# Nanobody design against ribosomal protein L7Ae

The site on L7Ae, an RNA-binding ribosomal protein here taken from Acidaminococcaceae, mixes nonpolar side chains with charged residues and exposed backbone, spread over helices, strands and the C-terminal tail. A binder has to cover the greasy parts without leaving polar groups stripped of water and unpaired. All structures and outcomes below express a prediction model's reading of the interface, and none was measured in a laboratory.

Target sequence: MSEKDVAGALGLAQKAGKISSGDLGVKDALSGGKAKLLVIAADASPNTVKELKFLAEKASVPVISCMKRTELGLCIGKAPRAAVAVMDNGFAGLIMKKWNM

Starting nanobody: DVQLVESGGGVVQPGGSLRLSCVASGYISSSDALGWYRQAPGKEREKVAHIVSNVFTFYADSAKGRFTISRDESKNTVYLQMNSLRPEDTAAYYCRAKDTFASVSYWGQGTLVTVSS

The predicted pose of the binder on its target:
């Protein structure tokens, strides 16, 4: 499945300093024009999903649903995360390709 | 619900060009994947190209360098410019809109492209 490939690409992006995570970090990346892709955990709460999709739509940032919160946090070396923002077009394109869009 | 209507298919000689259009009725998010697929007789349907957020494009190997996908959000339309057409490009071409978050797809009815001498 492509989840493992996405997790690997997110890990590389984190090592390159191209990931923003945590509630404020993701929202700032979206509002500030730095986010190029938003990944929302499949088990994120409905309110979190609704809010983040709204912000991503305003920013014209594509959104995918991938991994559970624990897996999403783990692949970037963090505690569980409801969402991560990818701040680089190259990594964003790679992830979307691996997610089989 | 979204309805997709393709147009621009036809009969053309090898080396010719065609431009396919797909007009969407209903809401399409800028983050949705819009794309073109094709199915030749006796073959499985295959992706030709897609575009996300007017920035991220993908082309199948068979399309690279010859086909260009583009989107006009103001017209709710996605285009496929097909140049240097070959007989193996003969197929029904289908427009697809995919909500990448919910993994829901909408398909058009298809438009026929025939490349023959």
């Amino acid at each position: 499945m492509s989840e493992k490939d996405v997790a690997g690409a997110l890990g590389l992006a984190q090592k390159a300093g191209k990931i923003s995570s945590g509630d404020l970090g993701v929202k700032d990346a979206l509002s500030g024009g730095k986010a190029k892709l938003l990944v929302i955990a499949a088990d994120a709460s409905p309110n979190t999903v609704k809010e983040l999709k709204f912000l991503a739509e305003k920013a014209s940032v594509p959104v995918i649903s991938c991994m559970k919160r624990t897996e999403l946090g783990l692949c970037i070396g963090k505690a569980p995360r409801a969402a991560v923002a990818v701040m680089d077009n190259g990594f964003a394109g790679l992830i979307m390709k691996k997610w089989n869009m | 619900d979204v309805q997709l209507v393709e147009s621009g298919g036809g009969v053309v000689q090898p080396g010719g060009s065609l431009r396919l259009s797909c007009v969407a009725s209903g809401y399409i998010s800028s983050s949705d994947a819009l794309g073109w697929y094709r199915q030749a007789p006796g073959k499985e349907r295959e992706k030709v190209a897609h575009i996300v957020s007017n920035v991220f494009t993908f082309y199948a190997d068979s399309a690279k360098g010859r086909f260009t996908i583009s989107r006009d959000e103001s017209k709710n339309t996605v285009y496929l410019q097909m140049n240097s057409l070959r007989p193996e490009d003969t197929a029904a071409y289908y427009c697809r809109a995919k909500d990448t978050f919910a993994s829901v797809s909408y398909w058009g009815q298809g438009t026929l492209v025939t490349v023959s001498s």

Numbering runs sequentially along each chain, without an antibody scheme. Residues belong to the nanobody unless identified as the target's. A script chose the mutations, and each design was compared with the baseline, the best design up to that point.

## 1. Positions 29, 53, 58 and 101

Ser29 to Thr, Ser53 to Ala, Phe58 to Pro and Phe101 to Val were together predicted to be strongly deleterious. The complex could not be placed reliably. In the starting design, Phe101 in CDR3 lay against target Ile40, Val49, Lys53, Val63 and Ser65, a patch that valine would probably underfill. Alanine also removed the hydroxyl with which Ser53 bonded to the backbone of target Ser60.

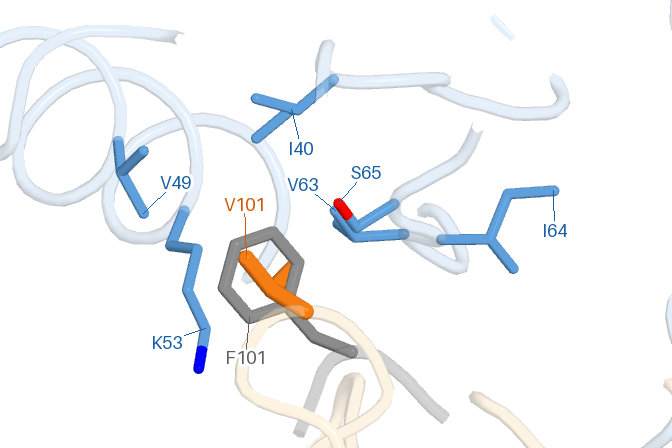
Phe101 to Val near target Ile40, Val49, Lys53 and Val63, with the old side chain gray, the new one orange and target residues blue. The close-ups each come from a single predicted structure, whose polar contacts are dashed; a bond that most other predictions lack is treated as absent in the text.

## 2. Positions 52 and 101

With Val52 to Leu and Phe101 to Tyr, the nanobody was predicted to bind far worse, and its position was uncertain. Val52 in CDR2 had rested on target Pro62 and Met101. Tyrosine kept the ring at 101 but added a hydroxyl, which may be costly on a largely nonpolar patch. Either mutation could have been responsible.

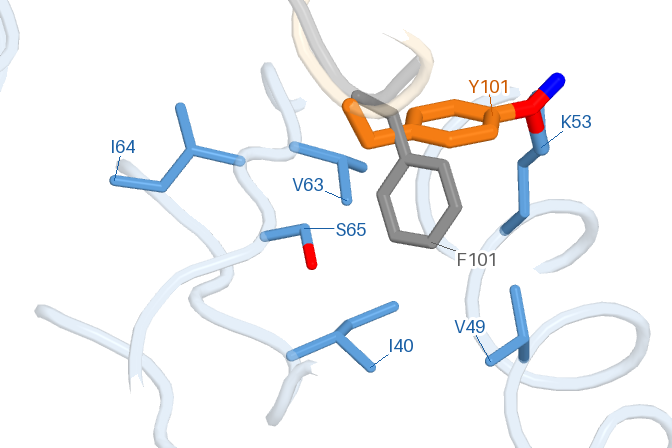
Phe101 to Tyr beside target Ile40, Val49, Lys53 and Val63.

## 3. Positions 55, 98, 99 and 100

The combination of Val55 to Gly, Lys98 to Phe, Asp99 to Asn and Thr100 to His was computed to be highly unfavorable. No dependable pose emerged. The first three positions had made little or no contact, whereas Thr100 in CDR3 had hydrogen-bonded to the backbone of target Val63. A bulky imidazole would struggle to reproduce that short-range bond, making histidine a plausible cause.

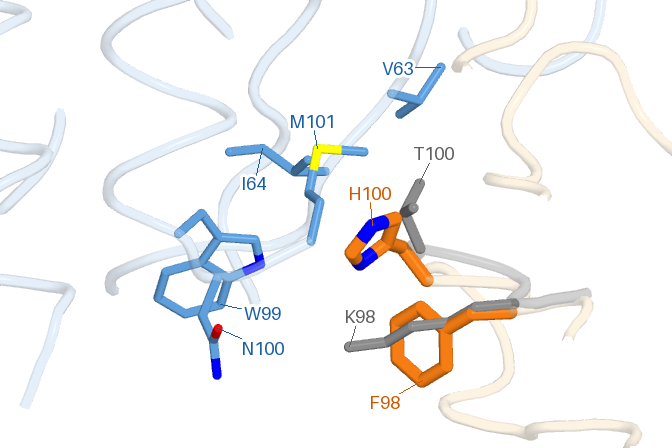
Thr100 to His and Lys98 to Phe, laid onto the baseline pose near target Val63, Trp99 and Asn100.

## 4. Positions 27 and 52

Tyr27 to Gln with Val52 to Ala was predicted to weaken binding greatly, leaving no trustworthy arrangement of the chains. Tyr27 in CDR1 had hydrogen-bonded to target Glu57, which glutamine might not reach. Alanine offered less surface than valine to target Pro62 and Met101.

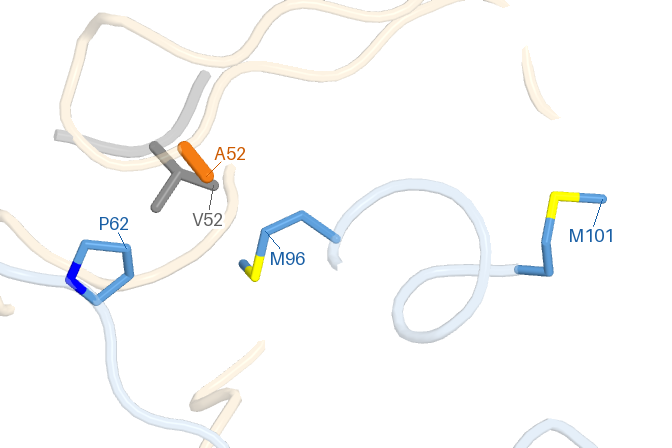
Val52 to Ala beside target Pro62, Met96 and Met101.

## 5. Positions 31 and 55

A design carrying Ser31 to Asn and Val55 to Ile was predicted to bind worse. Its binding mode was unresolved. Ser31 in CDR1 had sat against target Pro62, whose ring offers an amide no hydrogen-bond partner. Val55 in CDR2 had only grazed target Asn89, so its contacts said little about the loss.

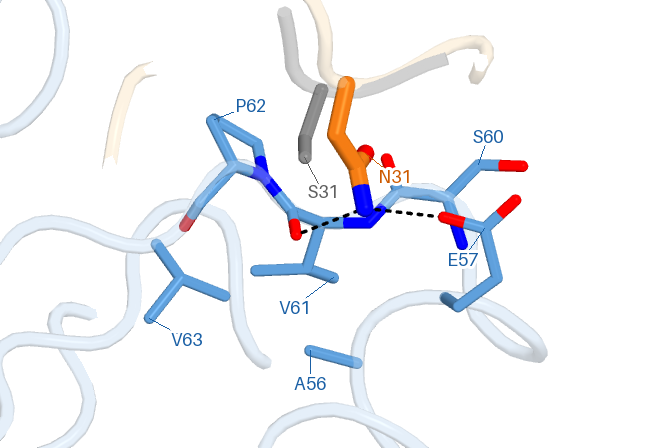
Ser31 to Asn near target Glu57, Ser60, Val61 and Pro62.

## 6. Positions 27, 29, 56 and 100

Tyr27 to Ser, Ser29 to Asp, Phe56 to Trp and Thr100 to Glu proved strongly unfavorable in the computation, which gave no credible pose. Residues 27 and 29 had both bonded to target Glu57, and aspartate could repel it. Glutamate could not donate Thr100's hydrogen bond. Tryptophan may also have crowded the spot that Phe56 occupied on target Pro62, Asn89, Ala92, Gly93 and Met96.

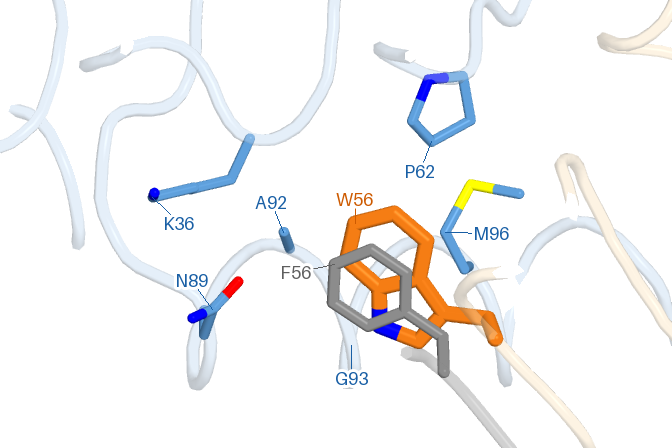
Phe56 to Trp near target Pro62, Asn89, Ala92, Gly93 and Met96.

## 7. Positions 56 and 103

Phe56 to Leu and Ser103 to Arg were predicted to be beneficial, and both entered the baseline. In CDR2, leucine kept only the contacts with target Asn89 and Ala92. In CDR3, where serine had no lasting contact, arginine lay against target Trp99, a pairing that can provide cation–π attraction.

The target's tail was also held differently. Framework Lys47 switched from the backbone of target Met101 to that of Asn100. His50 gained a hydrogen bond to target Asn100, and Lys98 one to the backbone of target Trp99. Neither mutation could be credited alone.

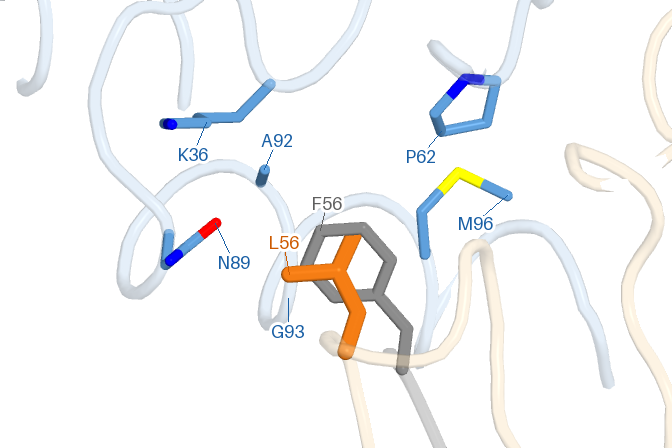
Phe56 to Leu near target Pro62, Asn89, Ala92 and Met96.

## 8. Positions 55 and 103

The prediction for Val55 to Gly with Arg103 to Ser was much worse binding, without a well-defined complex. Serine gave up the long side chain that had reached target Trp99. Since Val55 had scarcely met the target, this was the more evident loss, although glycine could also have loosened CDR2.

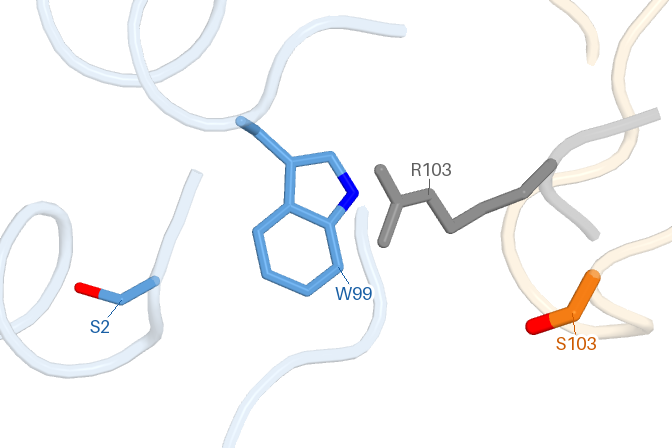
Arg103 to Ser beside target Trp99 and Ser2.

## 9. Positions 31 and 96

Ser31 to Leu plus Arg96 to Ala was predicted to be severely deleterious, and the pose became unreliable. Leucine may have been too large for serine's place against target Pro62. Alanine could not replace the hydrogen bond from Arg96 in CDR3 to the backbone of target Met101.

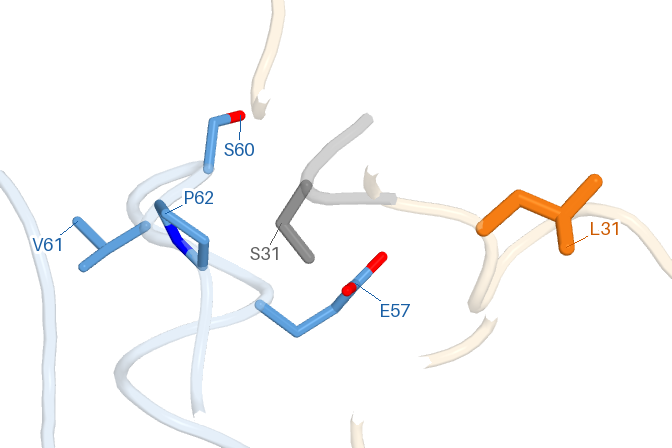
Ser31 to Leu, laid onto the baseline pose near target Glu57, Ser60, Val61 and Pro62.

## 10. Positions 31 and 98

Ser31 to Thr and Lys98 to Arg were computed to be favorable and were carried forward. Threonine, only a methyl group larger than serine, extended the contact from target Pro62 to Ser60 and Val61. Arginine kept lysine's bond to the backbone of target Trp99 and added one to target Asn100, as its several donor groups allow. Both modest enlargements may have contributed.

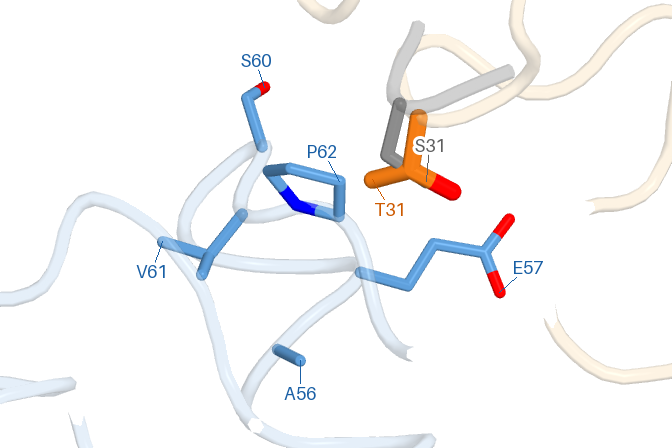
Ser31 to Thr beside target Ser60, Val61 and Pro62.

## 11. Positions 56 and 103

After Leu56 to Phe and Arg103 to Lys, predicted binding was worse. Phenylalanine recovered its broad contact, including target Pro62, Gly93 and Met96, and lysine still touched target Trp99. However, Lys47 and His50 left target Asn100 for the backbone of Met101, as in the starting design. This suggested that the grip on the tail mattered more than the area covered by residue 56.

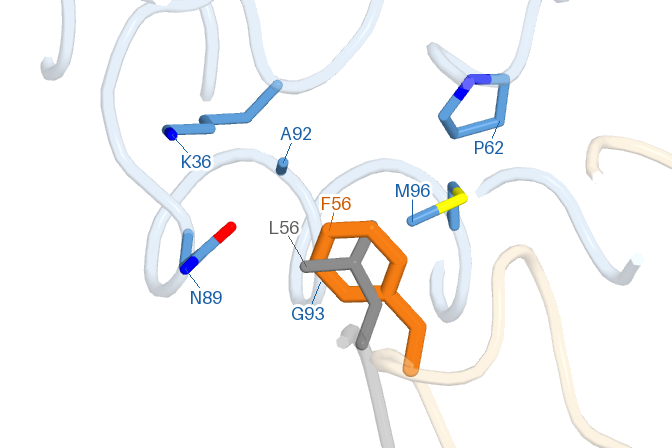
Leu56 to Phe near target Pro62, Asn89, Ala92, Gly93 and Met96.

## 12. Positions 33 and 52

Ala33 to Thr paired with Val52 to Leu was predicted to bind far worse. Locally, both gained contacts: Thr33 in CDR1 hydrogen-bonded to target Asn100, and Leu52 reached target Met96 as well as Pro62. Elsewhere, His50 lost its bond to target Asn100, Arg98 its bond to the backbone of target Trp99, and Lys47 its contact with target Met101. The new side chains may have disturbed the existing network around the tail.

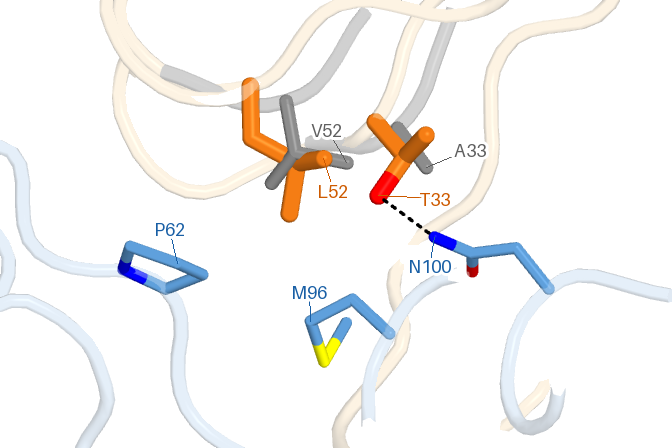
Val52 to Leu and Ala33 to Thr near target Pro62, Met96 and Asn100.

## 13. Positions 56 and 98

Leu56 to Arg and Arg98 to Lys were computed to be very unfavorable, with no convincing pose. Lysine at 98 had been compatible with earlier baselines, though it lacked the bond to target Asn100. Suspicion therefore fell more on Arg56, which brought a long, charged side chain to leucine's seat on target Asn89 and Ala92.

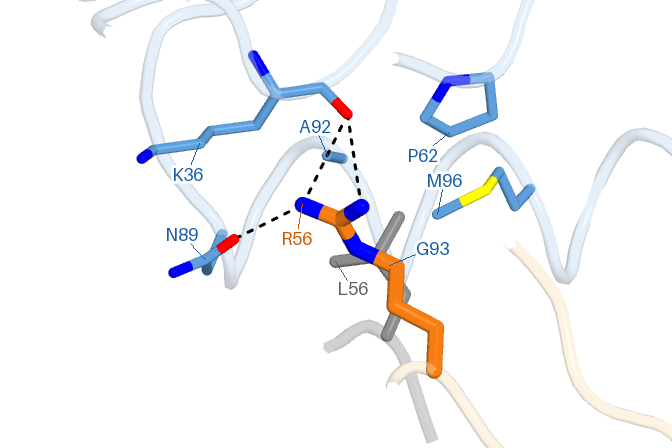
Leu56 to Arg near target Lys36, Pro62, Asn89 and Ala92.

## 14. Positions 31, 100, 101 and 103

A large drop in predicted binding followed Thr31 to Ser, Thr100 to His, Phe101 to Thr and Arg103 to Ile. The chains had no clear docking arrangement. Thr100 and Phe101 had both hydrogen-bonded to the backbone of target Val63, Phe101 through its own backbone. These mutations removed the hydroxyl at 100, the ring at 101 and the charge beside target Trp99 at once, so their effects were inseparable.

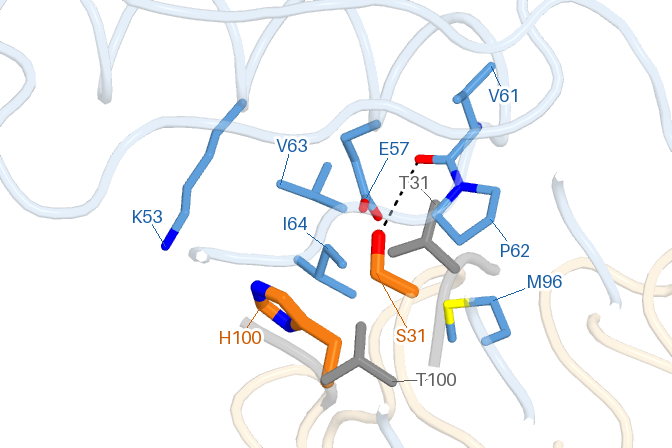
Thr31 to Ser and Thr100 to His near target Val61, Pro62, Val63 and Met96.

## 15. Positions 50 and 96

His50 to Thr with Arg96 to Ala was predicted to be strongly deleterious. Both original side chains had hydrogen-bonded to target Asn100, and the shorter replacements apparently could not reach it. Lys47 also lost its bond to that residue's backbone, and Leu56 left target Asn89 and Ala92. A new contact between Phe58 and target Gly93 did not compensate.

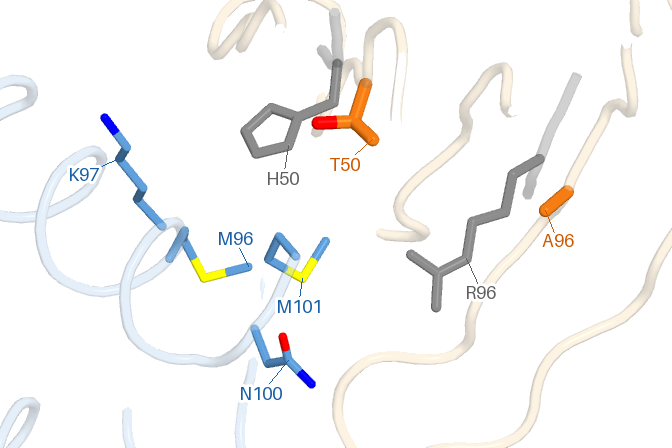
His50 to Thr and Arg96 to Ala near target Asn100 and Met101.

## 16. Positions 50 and 53

His50 to Phe and Ser53 to Leu, both in CDR2, gave a design predicted to bind much worse. Phenylalanine touched target Asn100 but could not hydrogen-bond to it. Leucine settled against target Ser60 and Pro62, while Ser30 lost its bond to target Ser60 and Thr31 its contacts with target Ser60 and Val61. The added bulk may have displaced CDR1.

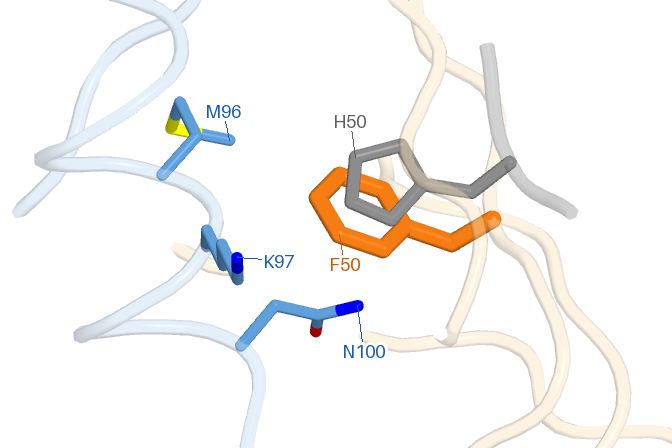
His50 to Phe beside target Met96, Lys97 and Asn100.

## 17. Positions 33, 52, 55 and 98

Ala33 to Thr, Val52 to Leu, Val55 to Gly and Arg98 to Phe were predicted to be beneficial, and all were kept. Thr33 hydrogen-bonded to target Asn100, Leu52 met target Met96, and Gly55 made no stable contact. Phe98 replaced arginine's hydrogen bonds with packing on target Trp99 and Asn100. CDR1 shifted away from target Ser60: Ser30 bonded to the backbone of target Glu57, Thr31 gained target Ala56 and Glu57, and Tyr27 lost its hydrogen bond.

Design 12 had the same Thr33 and Leu52, so the difference lay in Gly55, Phe98 or both. A ring that needs no precise hydrogen-bond geometry may have suited the rearranged network better than arginine. Yet Gly55 and Phe98 had also appeared in the unfavorable design 3, so context mattered.

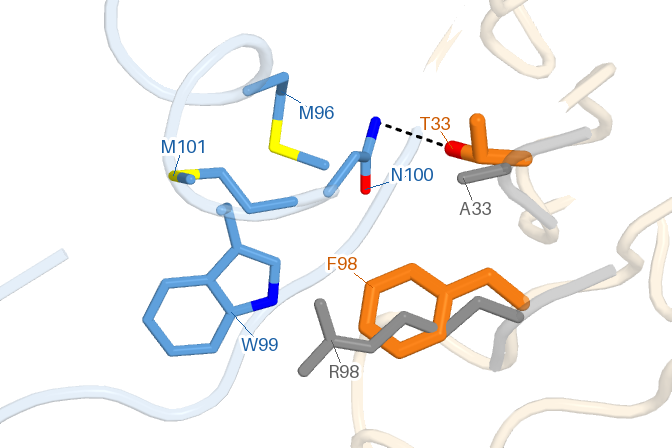
Arg98 to Phe and Ala33 to Thr beside target Trp99 and Asn100.

## The resulting nanobody

Design 17 was the best overall. It had a confidently modelled interface and was predicted to bind far better than the starting nanobody.

Final sequence: DVQLVESGGGVVQPGGSLRLSCVASGYISSTDTLGWYRQAPGKEREKVAHILSNGLTFYADSAKGRFTISRDESKNTVYLQMNSLRPEDTAAYYCRAFDTFARVSYWGQGTLVTVSS

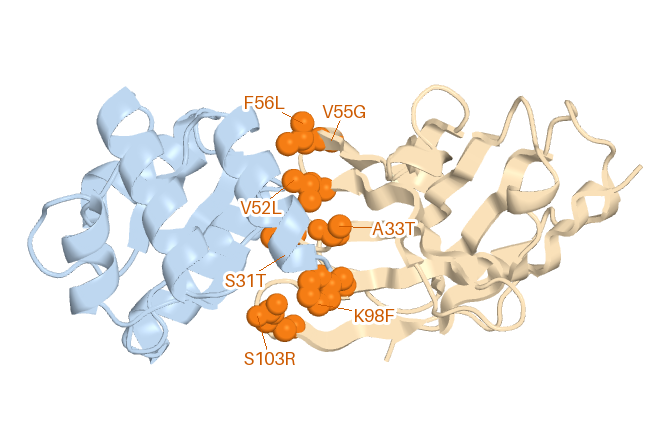
The final complex, with the target pale blue, the binder pale orange and side chains that differ from the start as orange spheres.

## What this target wants from a binder

The predictions favored phenylalanine at 101 on the patch around target Ile40, Val49 and Val63, next to a threonine at 100 bonding to the target strand's backbone. Every design that altered either fared far worse, though always alongside other mutations.

At the target's tail, they favored polar partners for Asn100 (Thr33, Tyr37, Lys47 and Arg96), with His50 packed alongside, and flat side chains against Trp99 (Phe98 and Arg103). Compact residues suited the rest: threonine at 31, serine at 53 and leucine at 56. Leucine at 52 and threonine at 33 were favorable only in the company of Gly55 and Phe98.

The predictions argued against bulk at 31 and 53, large or charged residues at 56, and stripping the polar side chains from 50 and 96. They also disfavored gaining local contact at the expense of the network holding the target's tail.